# Side-chain swaps in a nanobody against a Halorubrum output domain

The target is a halobacterial output domain-containing protein from Halorubrum, possibly a single domain of it: MTDDHLVSRRYDWNDVAPVVGVVEALSDADGTDPDAVPTLAETVDPEALNELCASASTRDPVTVSFAHAGYDVTVRSDGFVGVDTA

The starting binder is a nanobody (VHH): QVQLVESGGGLVQPGGSLRLSCAASGFTFDKLFMYWVRQPPGKGLEWVSGISHDGIMRIYADSVEGRFTIIRDNDKKMVYLQMTSLKTEDTAVYYCAKGEMSSHPGDLDYEGQGTQVTVSS

The site combines a helical stretch of the target, including A48 and L52, with loop residue V44 and a strand running from V62 to F66. In the starting design, binder R58, Y60 and D62 form backbone hydrogen bonds with target S65, T63 and P61, while binder W47, M57, I59 and M101 rest on nonpolar side chains nearby. Numbering is sequential along each chain and follows no antibody scheme.

All structures and binding outcomes described here come from computational prediction, not from measurement. Each mutant is built from, and compared with, the best design so far, called the working design.

## 1. Positions 58 and 101

The first mutant swaps R to W at position 58 and M to L at position 101. Binder R58 shares a backbone hydrogen bond with target S65, and M101 lies against target A48 and L52. Predicted affinity is lower. No reliable bound structure emerges, so the loss cannot be traced to a particular contact or to either swap.

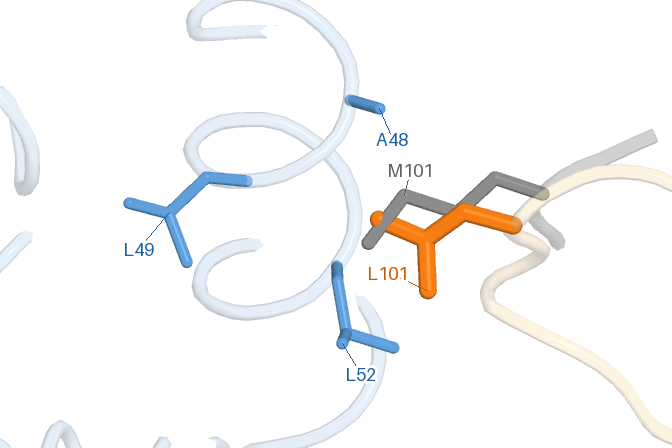
M to L at position 101, with the old side chain gray, the new one orange and target A48, L49 and L52 blue. Only one of the repeated predictions is pictured each time, with dashes for its possible hydrogen bonds; a bond that most other predictions lack is treated as absent in the text.

## 2. Positions 58 and 59

Here R to L at position 58 accompanies I to R at position 59. Binder R58 pairs with the backbone of target S65, while I59 covers target L52, V62 and V64. The predicted effect is strongly negative, and the binder's placement becomes uncertain. Burying a charge among aliphatic side chains is a plausible cause, although the swap at 58 may contribute.

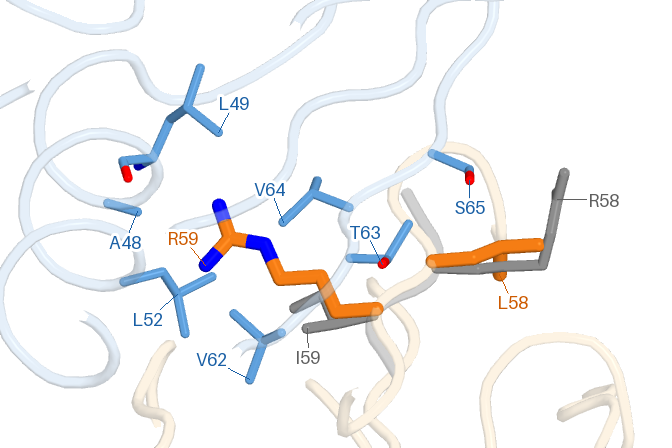
I to R at position 59 and R to L at position 58, overlaid on the earlier pose near target L52, V62, V64 and S65.

## 3. Positions 57 and 101

The swaps are M to S at position 57 and M to Y at position 101. The first methionine contacts target V44 and V64, the second target A48 and L52. This mutant is far inferior by the score and has no well-defined binding mode. Serine probably leaves nonpolar surface uncovered, and tyrosine may fit the helix poorly, but the effects cannot be separated.

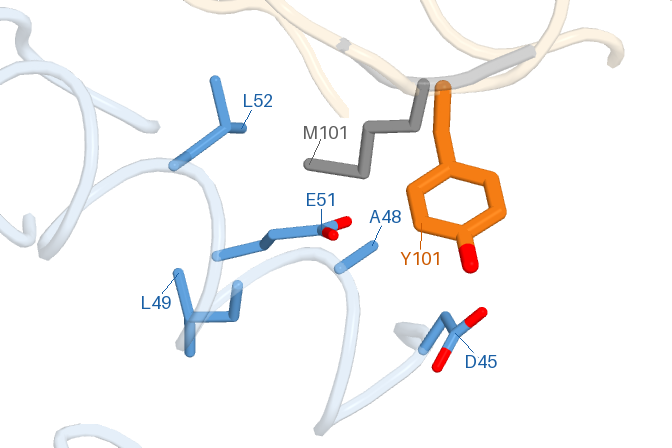
M to Y at position 101, placed on the earlier pose beside target A48, E51 and L52.

## 4. Positions 57 and 102

This mutant combines M to W at position 57 with S to M at position 102. Binder M57 rests on target V44 and V64, whereas S102 has no consistent partner. Predicted affinity comes out lower, and the modelled complex is unreliable. One possibility is that a rigid indole cannot settle where a flexible methionine does.

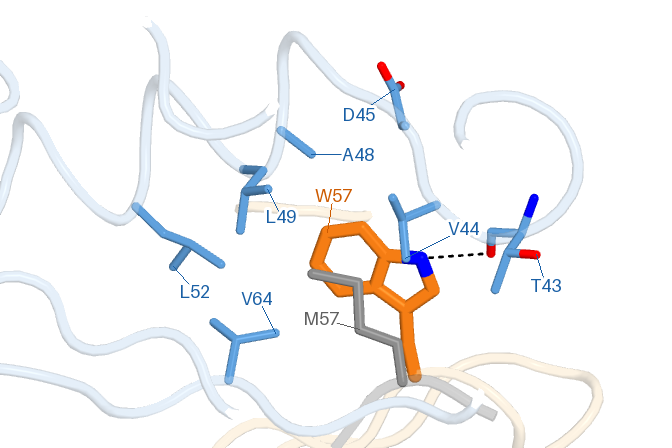
M to W at position 57, with target V44, A48, L49 and V64.

## 5. Positions 59 and 101

I to Y at position 59 is paired with M to A at position 101. Both original residues touch target L52, with I59 also reaching target V62 and V64, and M101 reaching target A48. The predicted effect is negative. No trustworthy pose is available, though crowding by tyrosine or loss of helix contact with alanine could each account for the result.

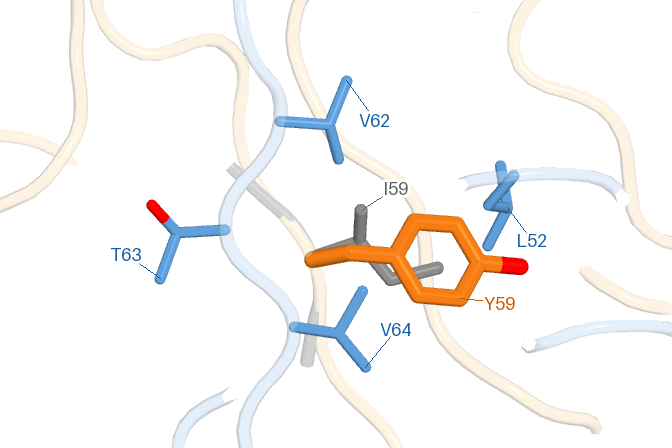
I to Y at position 59, beside target L52, V62 and V64.

## 6. Positions 59 and 104

The swaps are I to V at position 59 and H to Y at position 104. Binder I59 sits on target L52, V62 and V64, and H104 makes no stable contact. Predicted affinity is higher, and both swaps enter the working design.

Binder V59 retains target V62 and V64. Y104 lies against target S55 and R59 and hydrogen-bonds to the S55 backbone. The wider footprint may explain the gain, but neither swap is tested alone.

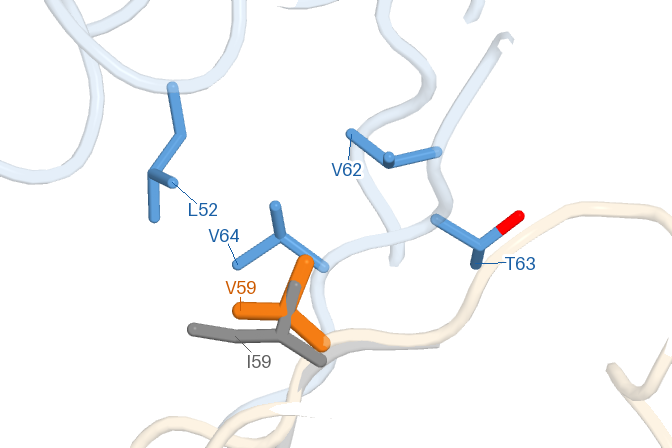
I to V at position 59, facing target L52, V62 and V64.

## 7. Positions 57 and 101

This mutant carries M to Y at position 57 and M to N at position 101. In the new working design, M57 contacts target V44, A48, L49 and V64, and M101 contacts target A48. Predicted affinity is much lower, with no dependable placement of the binder. Both swaps bring polar groups to a largely nonpolar surface, which may be part of the cost.

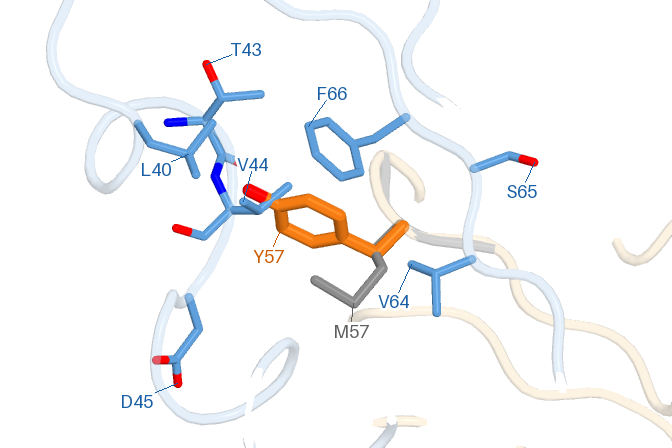
M to Y at position 57, superimposed on the earlier pose near target V44, D45, V64 and F66.

## 8. Positions 102 and 103

Two neighbours in the binder's third hypervariable loop change: S to K at position 102 and S to M at position 103. Both serines graze target L52, and S103 also brushes target S55, A56 and V62. The mutant is inferior by the score. Neither new residue holds a steady contact, so extra length alone appears to gain nothing here.

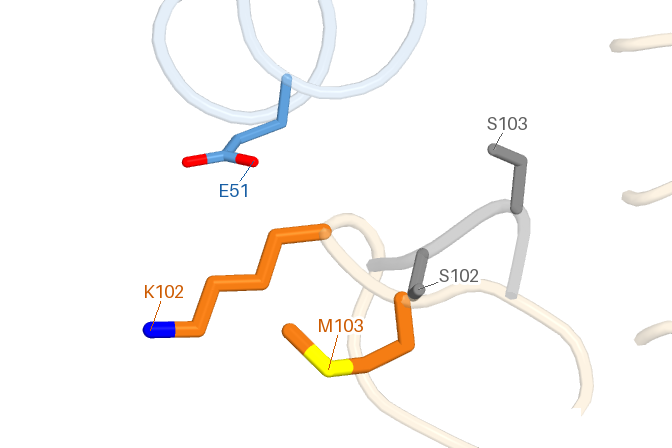
S to K at position 102 and S to M at position 103, with the old binder laid onto the new pose near target E51.

## 9. Positions 56 and 103

I to L at position 56 comes with S to K at position 103. Binder I56 lightly touches target T43, V44 and S65 through A67, while S103 skims target L52, S55, A56 and V62. The predicted effect is strongly negative.

Binder L56 loses target V44 and A67, and K103 loses target V62. Lysine may be unwelcome beside this mostly nonpolar patch, but such small contact changes do not explain so large a drop.

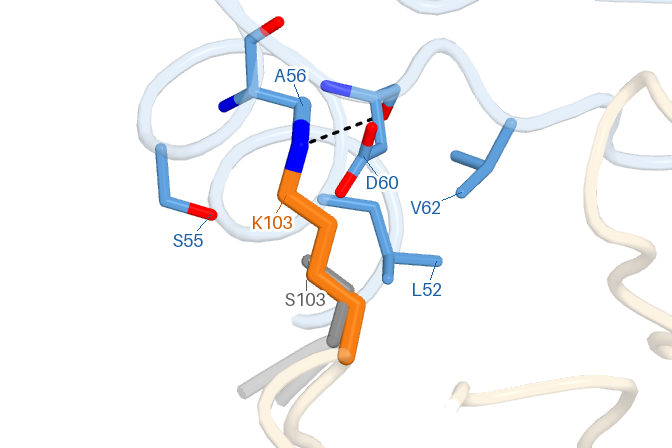
S to K at position 103, with target L52, S55, A56 and V62.

## 10. Positions 57 and 103

The swaps are M to R at position 57 and S to N at position 103. M57 lies among target V44, A48, L49 and V64, and S103 has only glancing contacts around target S55. By the score, this mutant is far inferior. Its bound arrangement is unresolved, and the cost of stripping water from arginine in a hydrophobic site is a likely contributor.

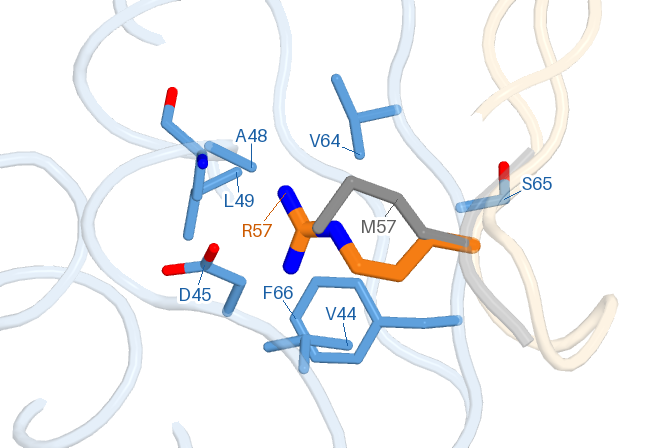
M to R at position 57, overlaid on the earlier pose among target V44, A48, L49 and V64.

## 11. Positions 57 and 104

This mutant swaps M to L at position 57 and Y to L at position 104. M57 occupies the patch around target V44 and L49, while Y104 engages target S55 and R59. Predicted affinity is far lower, and no convincing complex results. Leucine's side chain cannot hydrogen-bond as Y104 does, and its branching may fit poorly at 57. Either or both could matter.

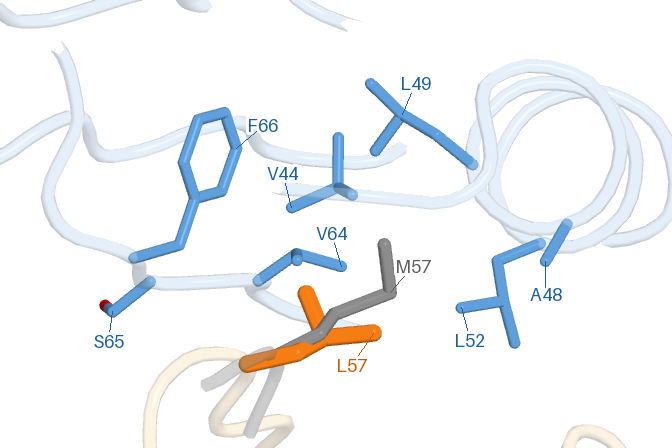
M to L at position 57, near target V44, A48, L49 and V64.

## 12. Position 103

The single swap is S to I at position 103, where serine only brushes target L52, S55, A56 and V62. The predicted effect is positive, and I103 joins the working design.

I103 rests against target R59 and hydrogen-bonds to it through the binder backbone. Elsewhere, binder M101 gains target E51, and binder W47 loses target V62. A compact nonpolar side chain seems to suit the end of the helix, perhaps by seating the loop differently.

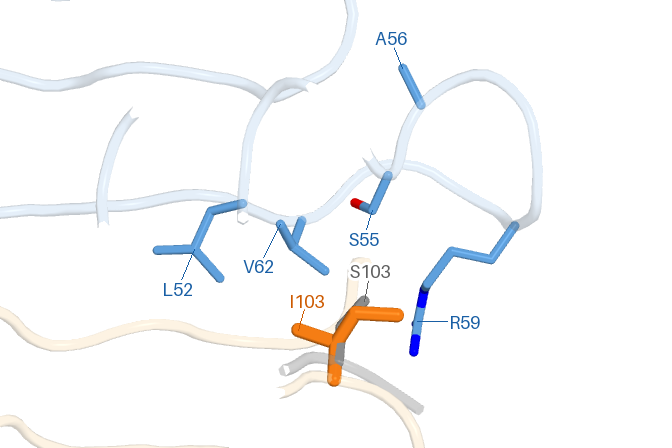
S to I at position 103, beside target S55, A56, R59 and V62.

## 13. Position 57

M to F at position 57 is made alone, replacing a methionine that now contacts target V44 and V64. Predicted affinity is much lower, and the binder finds no clear pose. Since phenylalanine is also nonpolar, the result suggests that shape or flexibility matters here in addition to hydrophobicity.

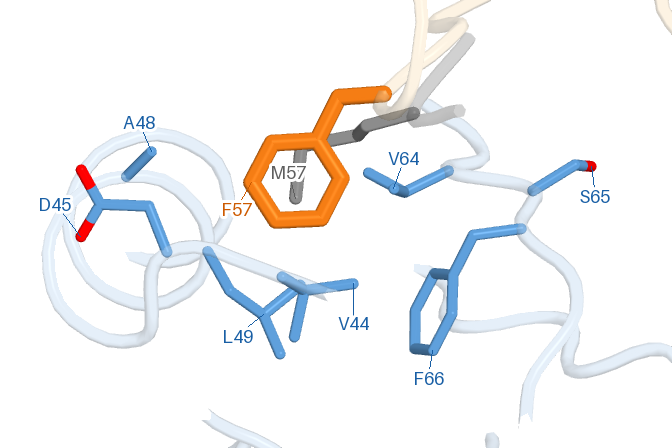
M to F at position 57, with target V44, L49, V64 and F66.

## 14. Position 54

The swap is D to L at position 54, at the rim of the interface, where the aspartate just reaches target T43. The mutant is inferior by the score. L54 finds no regular partner on the target. The contacts say little about the cause, though an exposed loop position may favor a polar residue.

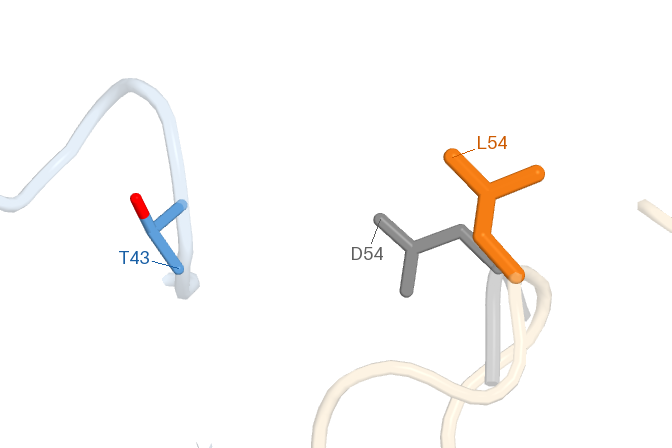
D to L at position 54, near target T43.

## 15. Positions 59 and 104

V to I at position 59 is combined with Y to S at position 104. In the current model, V59 covers target L52, V62 and V64, and Y104 only grazes target S55. Predicted affinity is essentially unchanged, so the working design keeps V59 and Y104.

Binder I59 touches the same residues as valine, S104 has no steady contact, and I103 gains target A56 and V62. Tyrosine may be dispensable once I103 is present, or the swaps may offset each other.

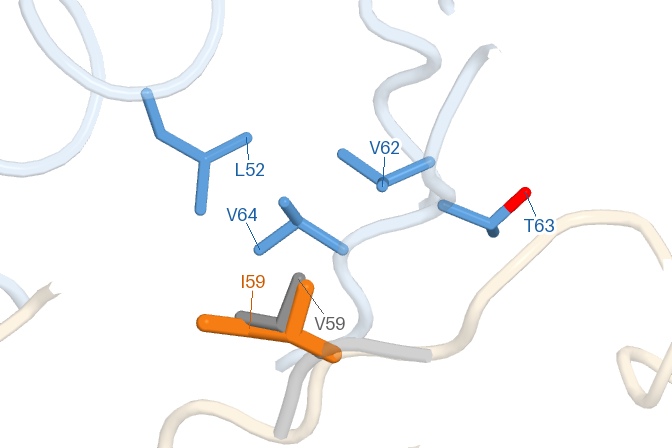
V to I at position 59, against target L52, V62 and V64.

## 16. Positions 33 and 106

This mutant swaps F to W at position 33 and G to E at position 106. Neither original residue contacts the target consistently. It is superior by the score, and both swaps are carried forward.

W33 makes slight contact with target A48, E106 has no steady partner, and binder M57 loses target V64. These changes do not explain the gain. An effect on the shape of the binder's loops is possible, but neither swap can be credited individually.

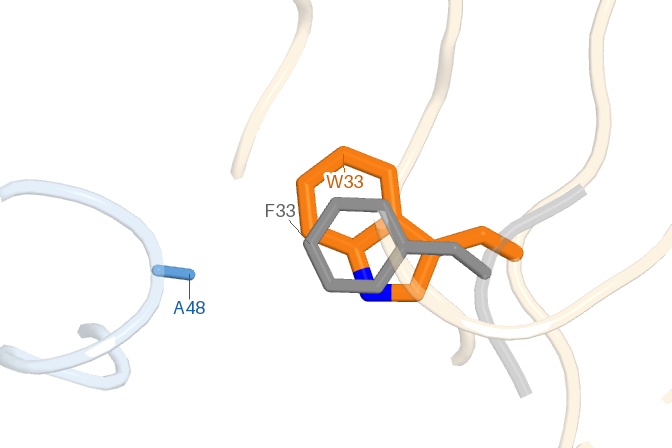
F to W at position 33, near target A48.

## 17. Position 57

M to Y at position 57 is now made by itself. In the updated working design, the methionine lies on target V44, A48 and L49. The predicted effect is strongly negative.

Y57 keeps those partners, adds target D45, V64 and F66, and hydrogen-bonds to the D45 backbone. Binder R58, I103 and Y104 also gain contacts, with target S65, A56 and S55 respectively. The contacts therefore do not account for the loss, which may reflect strain in accommodating the ring.

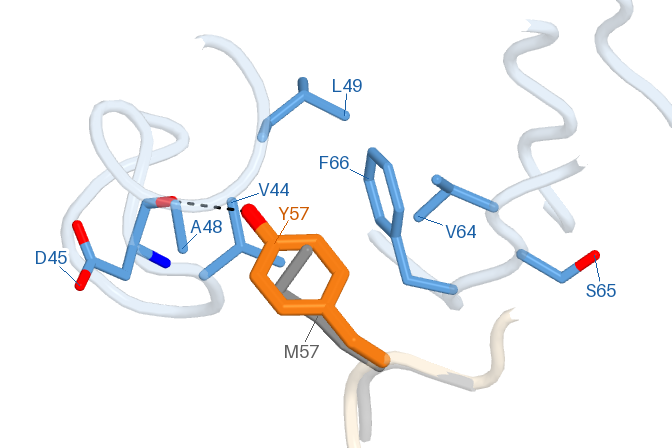
M to Y at position 57, among target V44, D45, A48, L49, V64 and F66.

## 18. Positions 57 and 59

The swaps are M to V at position 57 and V to I at position 59. M57 touches target V44, A48 and L49, and V59 touches target L52, V62 and V64. Predicted affinity is far lower.

Binder V57 keeps target V44 and adds F66 but gives up A48 and L49, while binder I59 loses target L52. Binder I103 shifts from target S55 to L52 and V62, and binder M101 loses target E51. A weaker hold on the helix is a likely reason.

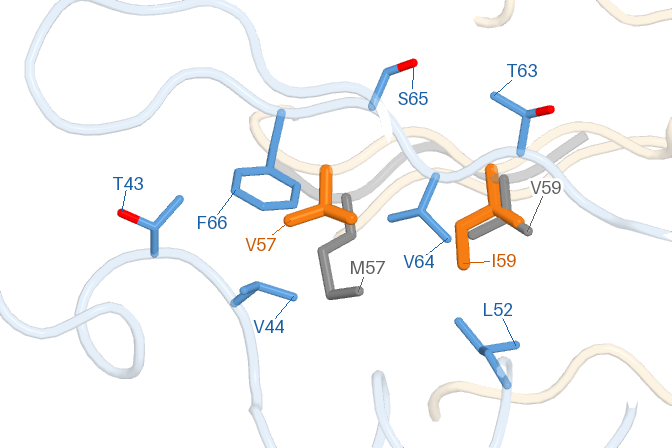
M to V at position 57 and V to I at position 59, with target V44, L52, V64 and F66.

## 19. Position 57

M to V at position 57 is made alone, again replacing the side chain that spans target V44, A48 and L49. The predicted effect is negative. Binder V57 retains only target V44, probably because it is too short to reach the other two. The loss is smaller than in mutant 18, suggesting that isoleucine at 59 adds a penalty in that pairing.

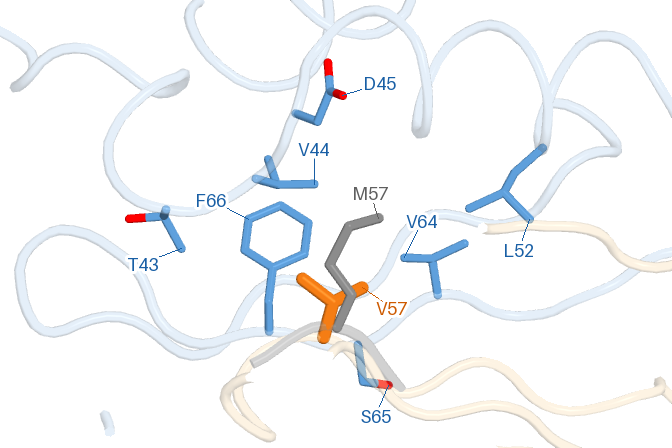
M to V at position 57, beside target V44, V64 and F66.

## The resulting design

Mutant 16 is the best design overall: QVQLVESGGGLVQPGGSLRLSCAASGFTFDKLWMYWVRQPPGKGLEWVSGISHDGIMRVYADSVEGRFTIIRDNDKKMVYLQMTSLKTEDTAVYYCAKGEMSIYPEDLDYEGQGTQVTVSS

It differs from the start by F to W at position 33, I to V at position 59, S to I at position 103, H to Y at position 104 and G to E at position 106. Its predicted affinity is much higher than that of the start, and its interface is modelled with confidence.

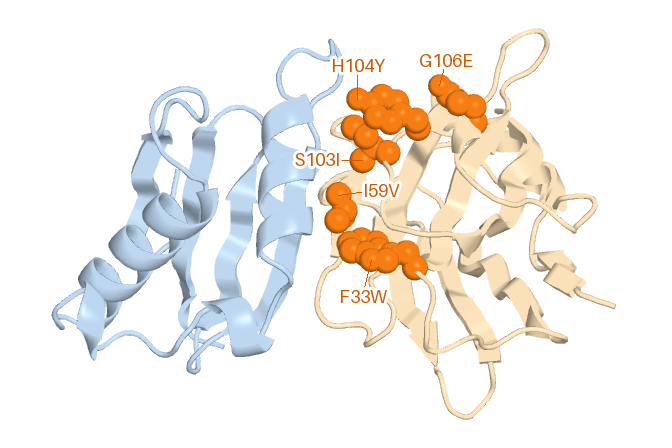
The whole final complex, with the target pale blue, the binder pale orange and side chains that differ from the start as orange spheres.

## What this target wants from a binder

The predictions favor a binder that pairs with the target's strand and covers the adjacent hydrophobic surface. Binder R58, Y60 and D62 supply backbone hydrogen bonds to target S65, T63 and P61. Binder D62 also forms a salt bridge with target R76, and binder E65 rests on target T63.

Among side chains, the clearest preference is for methionine at binder position 57, whose slender, flexible chain reaches target V44, A48 and L49. Position 59 favors a small branched aliphatic residue over target L52, V62 and V64, with valine retained and isoleucine tolerated in some settings. Isoleucine is favored at 103, beside target S55. Methionine at 101 covers target A48, E51 and L52, although its replacements are tested only alongside other swaps. W33, Y104 and E106 belong to favorable pairs, and their individual value is unresolved.

The predictions disfavor aromatic rings or a short branched chain at 57, and leucine at the rim position 54. Paired swaps also argue, less directly, against positive charge at 57, 59 and 103. On this surface, well-fitting aliphatic side chains are expected to serve better than bulkier ones that simply touch more of the target.